Client: A leucine sits on a loop beside two helices of the bacterial outer membrane protein P6, my target. How does my nanobody meet that site?

Target sequence: MSERYGPTLAVQPSRPSAYILYFETGGNVLTAESTVALKALRTEIAERPASEVLVIGHTDRVGSVDGNDKLSLKRAELIRGVLIESGVDAGKLETIGRGERDPLVPTADEVDEPRNRRVEINVR

Starting nanobody: QVQLQESGGGLVQAGGSLRLSCAASGSSSRIFQAGWYRQAPGKQREFVAISIGPLIFLAGSVKGRFTISRDNAKNTVYLQMNSLEPEDTAVYYCNVDVNGRQYWGQGTQVTVSA

Here is the predicted structure of the unmutated complex.
Amino acid sequence: MSERYGPTLAVQPSRPSAYILYFETGGNVLTAESTVALKALRTEIAERPASEVLVIGHTDRVGSVDGNDKLSLKRAELIRGVLIESGVDAGKLETIGRGERDPLVPTADEVDEPRNRRVEINVR
Amino acid sequence: QVQLQESGGGLVQAGGSLRLSCAASGSSSRIFQAGWYRQAPGKQREFVAISIGPLIFLAGSVKGRFTISRDNAKNTVYLQMNSLEPEDTAVYYCNVDVNGRQYWGQGTQVTVSA
Repeated sequence: MSERYGPTLAVQPSRPSAYILYFETGGNVLTAESTVALKALRTEIAERPASEVLVIGHTDRVGSVDGNDKLSLKRAELIRGVLIESGVDAGKLETIGRGERDPLVPTADEVDEPRNRRVEINVR
Repeated sequence: QVQLQESGGGLVQAGGSLRLSCAASGSSSRIFQAGWYRQAPGKQREFVAISIGPLIFLAGSVKGRFTISRDNAKNTVYLQMNSLEPEDTAVYYCNVDVNGRQYWGQGTQVTVSA
């Protein structure tokens, strides 16, 4: 190890990362496939503990707009709690609920769409 | 070292219920992630349920029938299994993550008769 000589002047800024976690209908149950994304997210947080993190909750269009506004925020807040336990400073976390307004897959009203039941996490 | 003790398995008729428990000892660190896996004769081990903080992940084959929960004061993880089917027959294994390390129990047999 070295060495006071050796550090490169080519310090590169951290690249932003984006993760998506998908939820089953309602509550706090995620799809089995989302375990991979969550593991990757928690690993990045452990490697970059000073990261700023934005958590955005979404729903499909089943149910009322007001109900989905609340559900999307609840989803984001559940993820916030996991990220704090994974080492993110609460002051560097922001949570937003977008309800059904920003679908990943556009649908008609009242269409069940698993790809829209999600939380997006941006790590900077 | 963390040691895991599963319990609650046994023989039950189809449509019945069982509650599996997995008690962790040998560590004062709280459990943040825990799960249940199962292996039927002649098949590969498969994921059943995982809890990470308040989040729950369920295999498609058990959604609506199984629930995972934790009691952190007792360092114990539970799997509530309802509406059991013969296809749920397997050895069920508890898995926990403590300080980034994975630990496995020795398994408990669940047998569901028609």

Consultant: The structures and binding outcomes here are all computational predictions, not experimental measurements. Numbering runs sequentially along each chain, without an antibody scheme.

That leucine is target L30. In the binder's CDR2, L55 nestles among it and target L78, I79 and V82, while F57 covers target L30, S34, T35 and L38. Binder I56 makes backbone-to-backbone hydrogen bonds with target N28 and L30. In CDR1, F32 lies against target R42, V82 and E85, and binder R30 forms a salt bridge with that glutamate.

Client: Taking this as the parent sequence, how does the binder fare with I52K/L55S?

Consultant: It probably falls far short. In the parent sequence, I52 touches target L38 and L55 fills a hydrophobic hollow, whereas the variant has no reliable placement. A charge and a small polar group plausibly suit these oily surfaces poorly, though their effects cannot be separated.

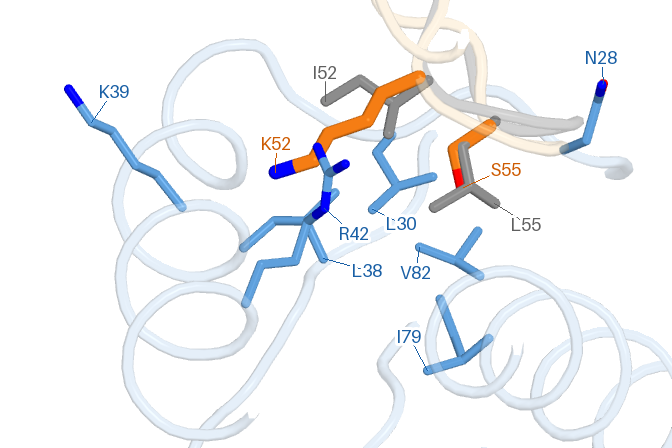
I52K/L55S laid onto the parent's pose near target L30, L38 and V82, with old side chains gray, new ones orange and target residues blue. The close-ups each come from a single predicted structure, whose polar contacts are dashed; the text follows the consensus of the predictions, so the two can differ.

Client: Does binding get better or worse with I52A/F57I?

Consultant: Much worse, most likely. Both original residues touch target L38, and the variant finds no dependable pose. Shrinking both may leave that helix poorly covered, but neither mutation can be blamed individually.

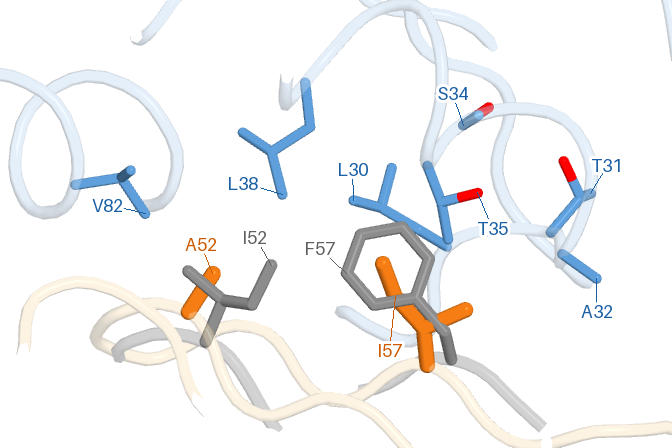
I52A/F57I with target L30, T35 and L38.

Client: Does F32V/L58I leave binding unchanged?

Consultant: No, predicted binding drops sharply, and the docking becomes uncertain. Valine has less reach than F32 toward target R42, V82 and E85. L58, in CDR2, only grazes target V29 and L30, so its part is unclear.

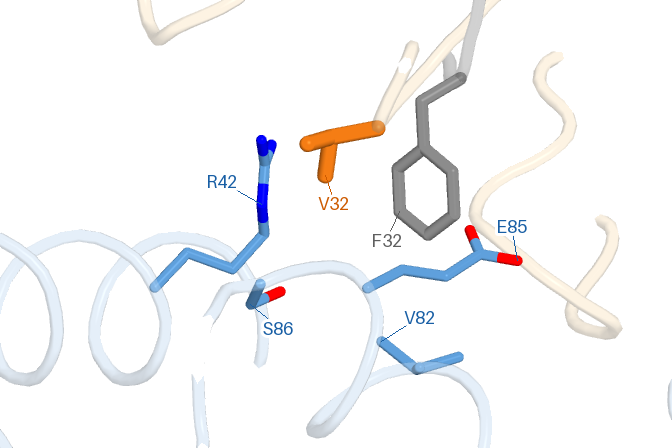
F32V with target R42, V82 and E85.

Client: How does F32V alone compare with the parent sequence?

Consultant: It probably underperforms, again without a trustworthy pose. The ring seems to span target R42, V82 and E85 in a way valine cannot. The loss is milder than with the pair, hinting that L58I adds a cost.

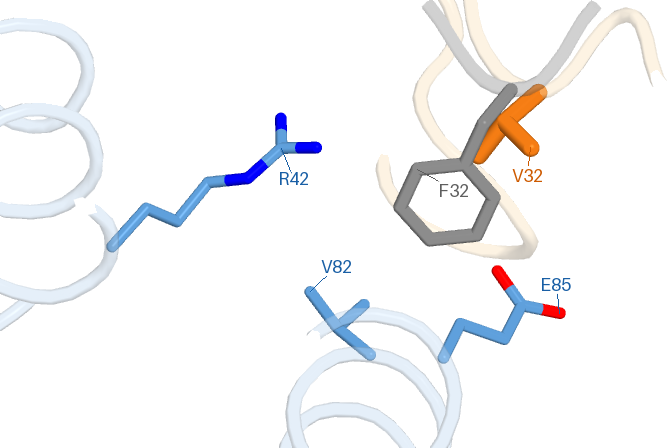
F32V alone beside target R42, V82 and E85.

Client: Is F32P better or worse for binding?

Consultant: Far worse, in all likelihood, with no settled binding position. Proline removes the same aromatic surface and also restricts the backbone, which may distort CDR1.

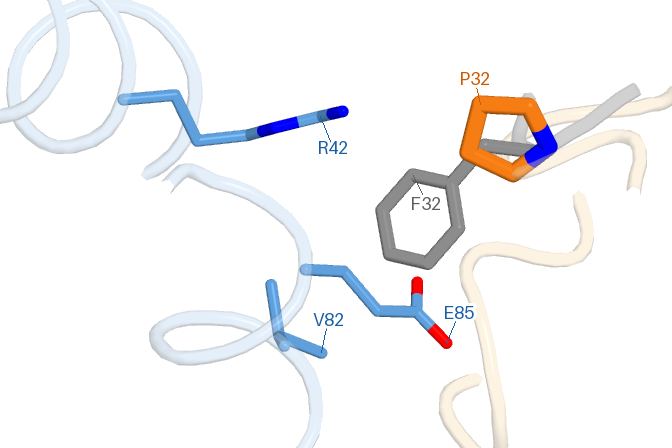
F32P facing target R42, V82 and E85.

Client: Is binding the same with F32Y/F57M?

Consultant: Yes, the prediction is about level, so the parent sequence stays. Y32 keeps only target E85, and M57 keeps target L30, T35 and L38 but loses S34. Binder R30 loses its salt bridge, while I52 gains target V82 and L55 gains target F23. These shifts may offset each other, and position 57 apparently needs no ring here.

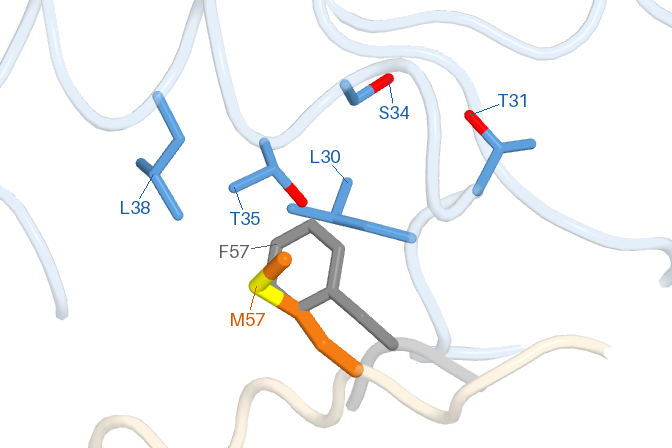
F57M with target L30, S34, T35 and L38.

Client: What is your assessment of R30H/I56Q?

Consultant: It probably trails the parent sequence badly, and its placement is unresolved. Histidine is shorter than arginine and mostly neutral, a poor partner for target E85. Glutamine puts a polar group where I56 touches target V29. Either could contribute.

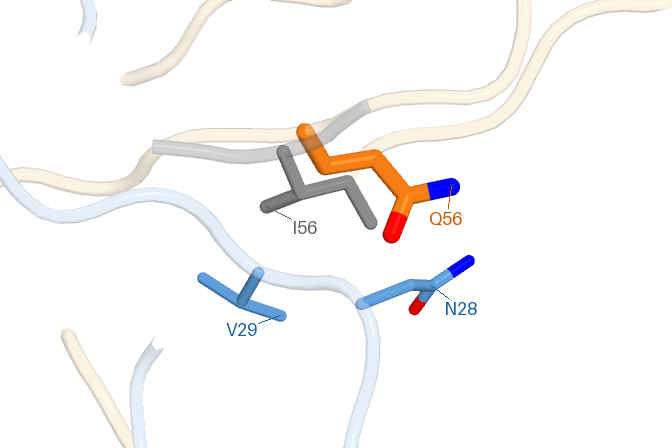
I56Q beside target N28 and V29.

Client: Which way does binding move with L55W/L58F?

Consultant: Steeply down, most likely, with no credible pose. Tryptophan may be too bulky for the hollow L55 occupies between target L30, L78, I79 and V82. The pairing hides what phenylalanine does at the lightly engaged position 58.

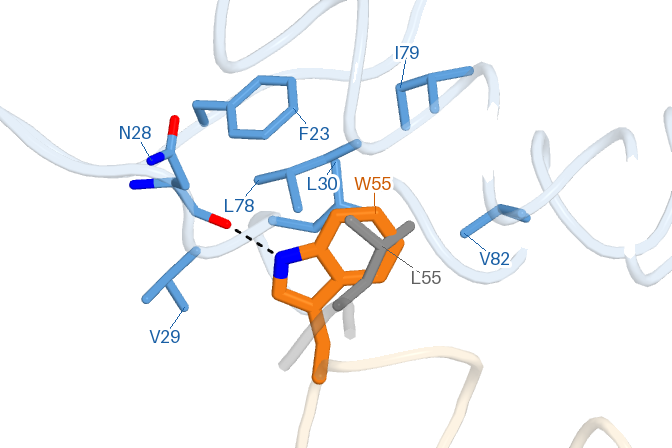
L55W with target F23, L30, L78, I79 and V82.

Client: Does I56N/F57L leave binding as it is?

Consultant: No, binding is expected to fall a long way, and no firm pose emerges. Asparagine offers target V29 less hydrophobic surface than I56 does, and leucine changes the shape lying against target L30 and T35. Their shares of the loss are unknown.

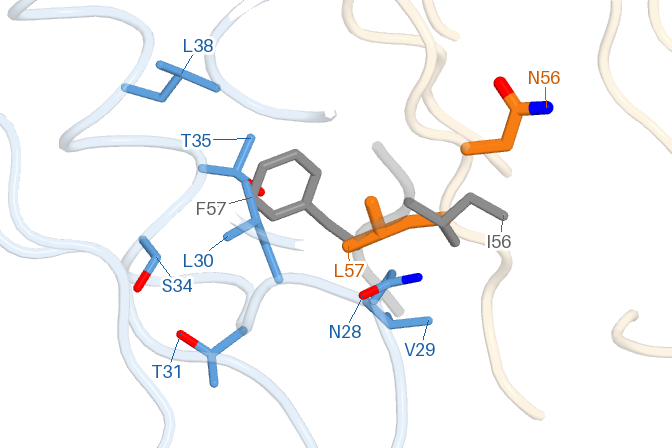
I56N/F57L with target N28, V29, L30 and T35.

Client: How does L55M measure up?

Consultant: It probably does far worse, lacking any convincing placement. Methionine is hydrophobic and similar in size to leucine, but unbranched and more flexible. I infer that the hollow by target L30, L78, I79 and V82 selects for shape as well as oiliness.

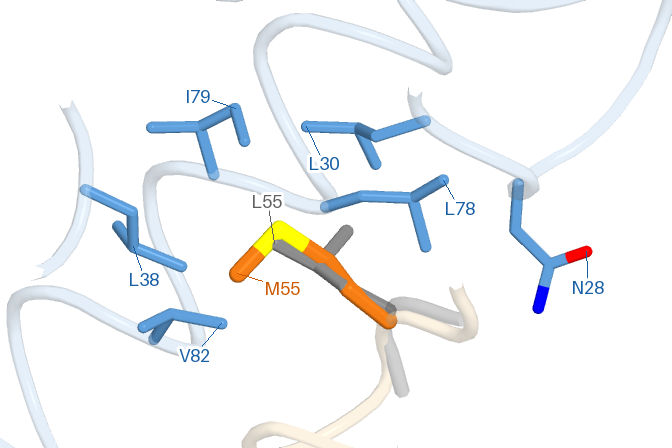
L55M laid onto the parent's pose among target L30, L78, I79 and V82.

Client: With I56L/D97E, does binding to the target get worse or better?

Consultant: Better, most likely, and this variant becomes the parent sequence. L56 keeps the backbone bonds and the contact with target V29, and now also rests against target N28. Position 97, in CDR3, has no persistent target contact before or after. Leucine's fit is a plausible cause, but the two mutations are not separated.

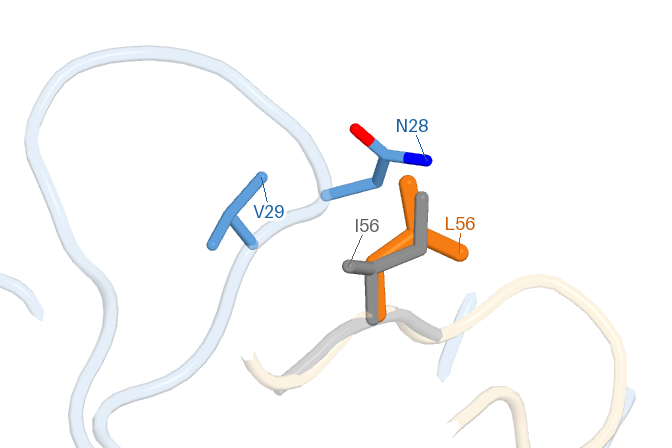
I56L against target N28 and V29.

Client: On that background, is binding unaffected by F32Y?

Consultant: Yes, it is predicted to be about the same, and the mutation is not kept. Here F32 touches target V82 and E85, while Y32 touches only E85. An aromatic ring seems sufficient, with no evident benefit from the hydroxyl.

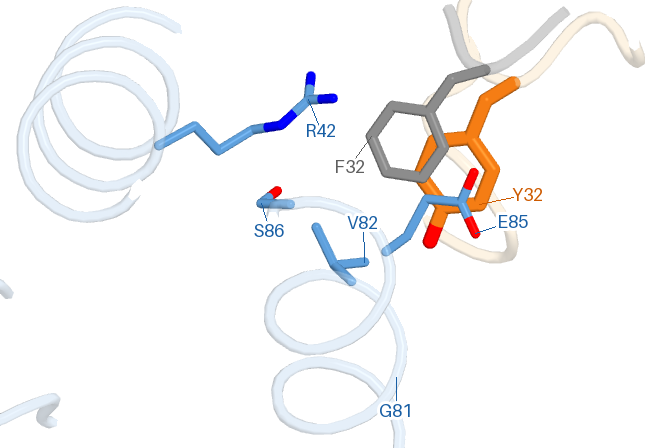
F32Y with target R42, V82 and E85.

Client: How does L56R compare with the parent sequence?

Consultant: It probably underperforms by a wide margin, with no well-defined pose. Although position 56 bonds through its backbone, the side chain evidently matters. A long, charged one may sit poorly by target N28 and V29.

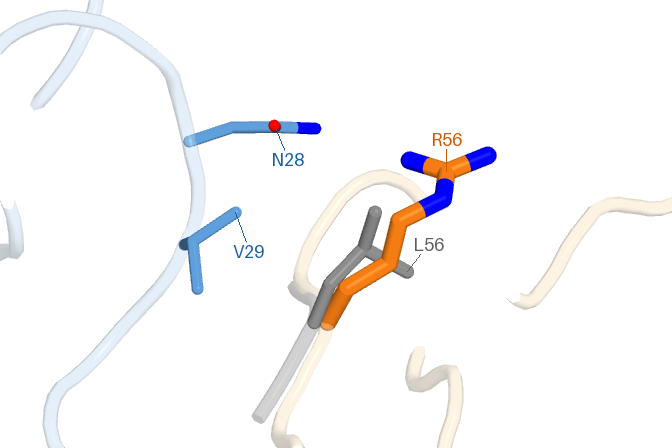
L56R near target N28 and V29.

Client: Better or worse with L58Y?

Consultant: Much better, most likely, making this the new parent sequence. L58 only brushes target V29, L30 and A32, whereas Y58 settles against V29. The broad ring may cover that valine more fully. The gain comes despite binder R30 losing its salt bridge to target E85.

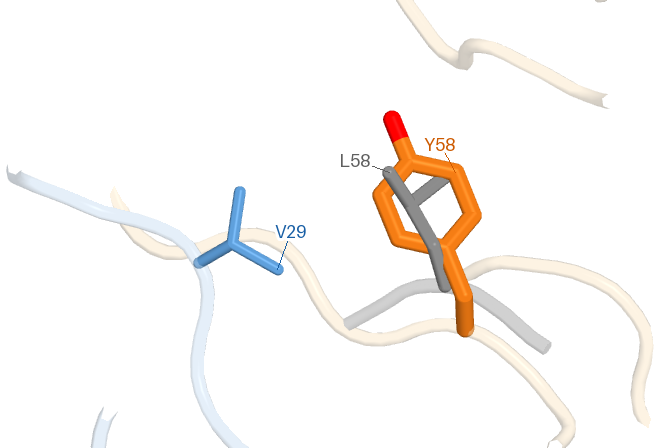
L58Y beside target V29.

Client: Does binding hold steady with F32Q/L55I?

Consultant: No, modeled binding declines heavily, and the pose is uncertain. Glutamine removes the ring from target V82 and E85, while isoleucine moves the branch point of the side chain by target L30 and L78. Both fit the earlier sensitivity of these positions, though neither is isolated.

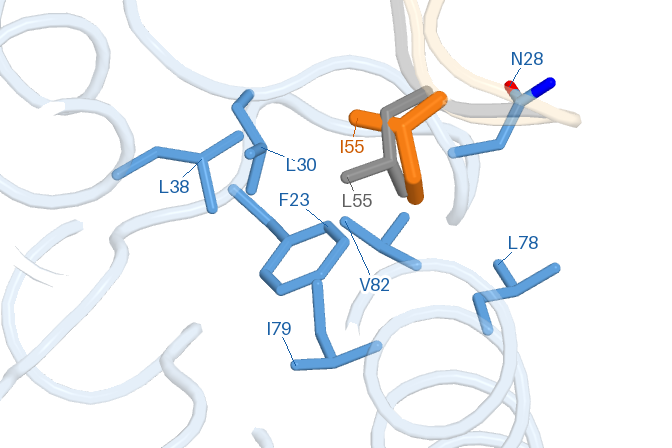
F32Q/L55I, showing position 55 among target L30, L78, I79 and V82.

Client: How do you rate L56E?

Consultant: It probably ranks far below the parent sequence. E56 retains the backbone bonds with target N28 and L30 but loses leucine's contacts against target N28 and V29. Binder R30 regains its salt bridge, without rescuing the variant. Since arginine also fares poorly, this spot seems to disfavor either charge.

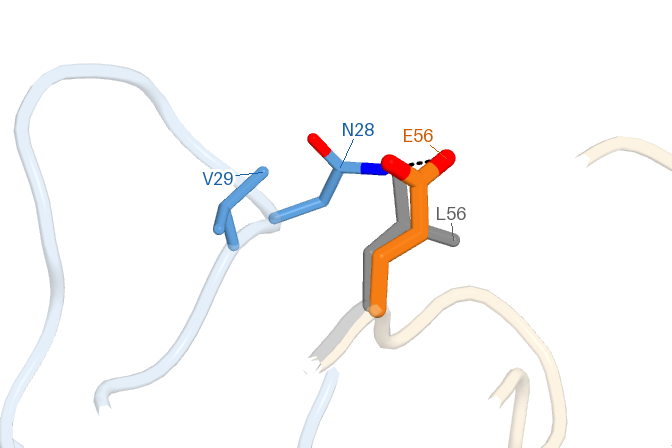
L56E next to target N28 and V29.

Client: Does A59R help or hurt binding?

Consultant: Most likely neither, so the parent sequence stands. Neither alanine nor arginine at this CDR2 position has a lasting target contact, which presumably leaves the charge little to do.

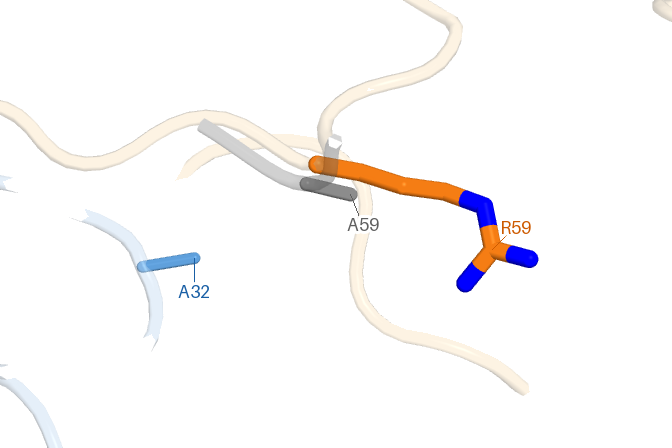
A59R with target A32.

Client: Does P54V/F57G leave binding unchanged?

Consultant: No, predicted binding goes up, and both mutations are carried forward. V54, in CDR2, keeps proline's backbone bond to target N28 and its contact with target L78. G57 merely skims target V29, L30 and T35, giving up the ring's broad coverage. Binder L55 loses target I79, and L56 loses its side-chain contacts.

In exchange, binder I50 reaches target T35, Q33 touches target K39, and framework Y37 hydrogen bonds to that lysine. Removing the ring may let the helix approach more closely, and replacing proline may relax the loop, but the credit belongs to the pair.

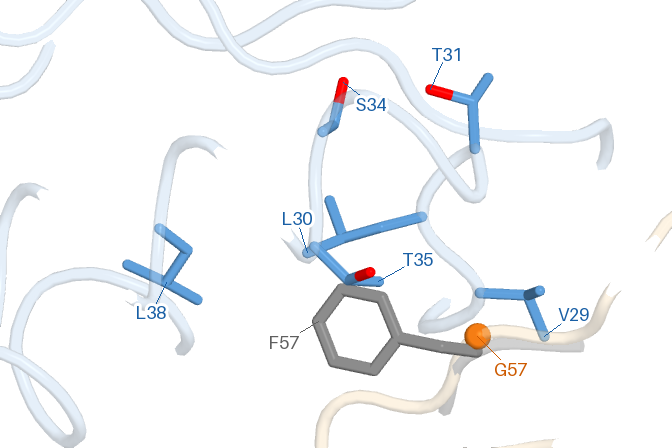
F57G with target V29, L30, T35 and L38.

Client: How does F32D/L56W perform against that parent sequence?

Consultant: It probably performs far worse. F32 spans target R42, V82 and E85, while D32 hardly reaches R42 and brings a negative charge toward E85. W56 keeps the backbone bonds and adds contacts with target N28 and V29. That makes aspartate the likelier culprit, without clearing tryptophan.

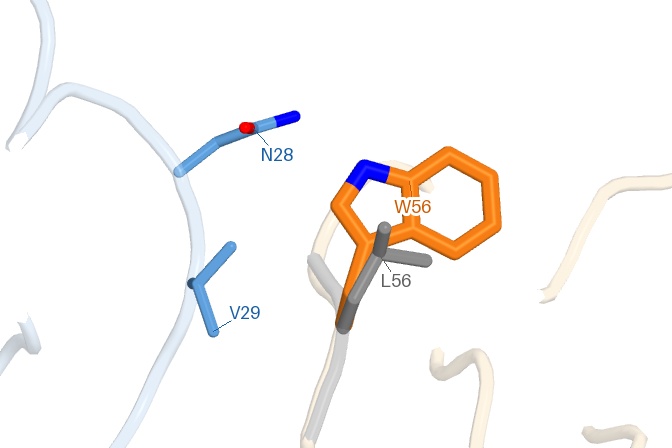
F32D/L56W, showing position 56 with target N28 and V29.

Client: Which design comes out best overall?

Consultant: The one carrying P54V/I56L/F57G/L58Y/D97E. It is predicted to bind far better than the start, and its interface is modeled with confidence.

Final nanobody: QVQLQESGGGLVQAGGSLRLSCAASGSSSRIFQAGWYRQAPGKQREFVAISIGVLLGYAGSVKGRFTISRDNAKNTVYLQMNSLEPEDTAVYYCNVEVNGRQYWGQGTQVTVSA

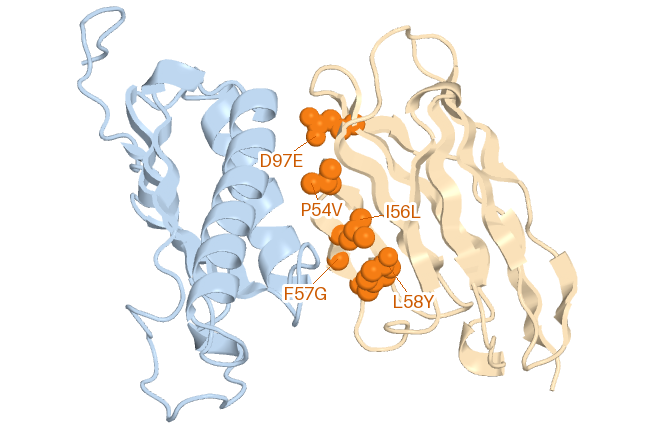
The final complex, with the target pale blue, the binder pale orange and side chains that differ from the start as orange spheres.

Client: So what does this target want from a binder?

Consultant: The predictions favor leucine at binder position 55, seated among target F23, L30, L78 and V82, and an aromatic ring at 32, against target R42, V82 and E85. Binder positions 54 and 56 hold the target's N28–L30 loop through backbone bonds, with an aliphatic side chain preferred at 56. Tyrosine at 58 brings a large predicted gain, although its contact with target V29 does not stand out in the final complex.

Glycine at 57, together with valine at 54, accompanies wider coverage of the target helix bearing T35, L38, K39 and R42. Hydrophobic binder residues I50 and I52 lie along it, while Y37 hydrogen bonds to K39 and Q33 to R42. In the final model, binder E97 also pairs with target R42, and binder K63 retains its salt bridge with target E24.

The predictions argue against losing the ring at 32, replacing L55 even with methionine, or placing a charge at 56. The salt bridge from binder R30 appears dispensable, so close hydrophobic fit around the backbone pairing takes priority over preserving it.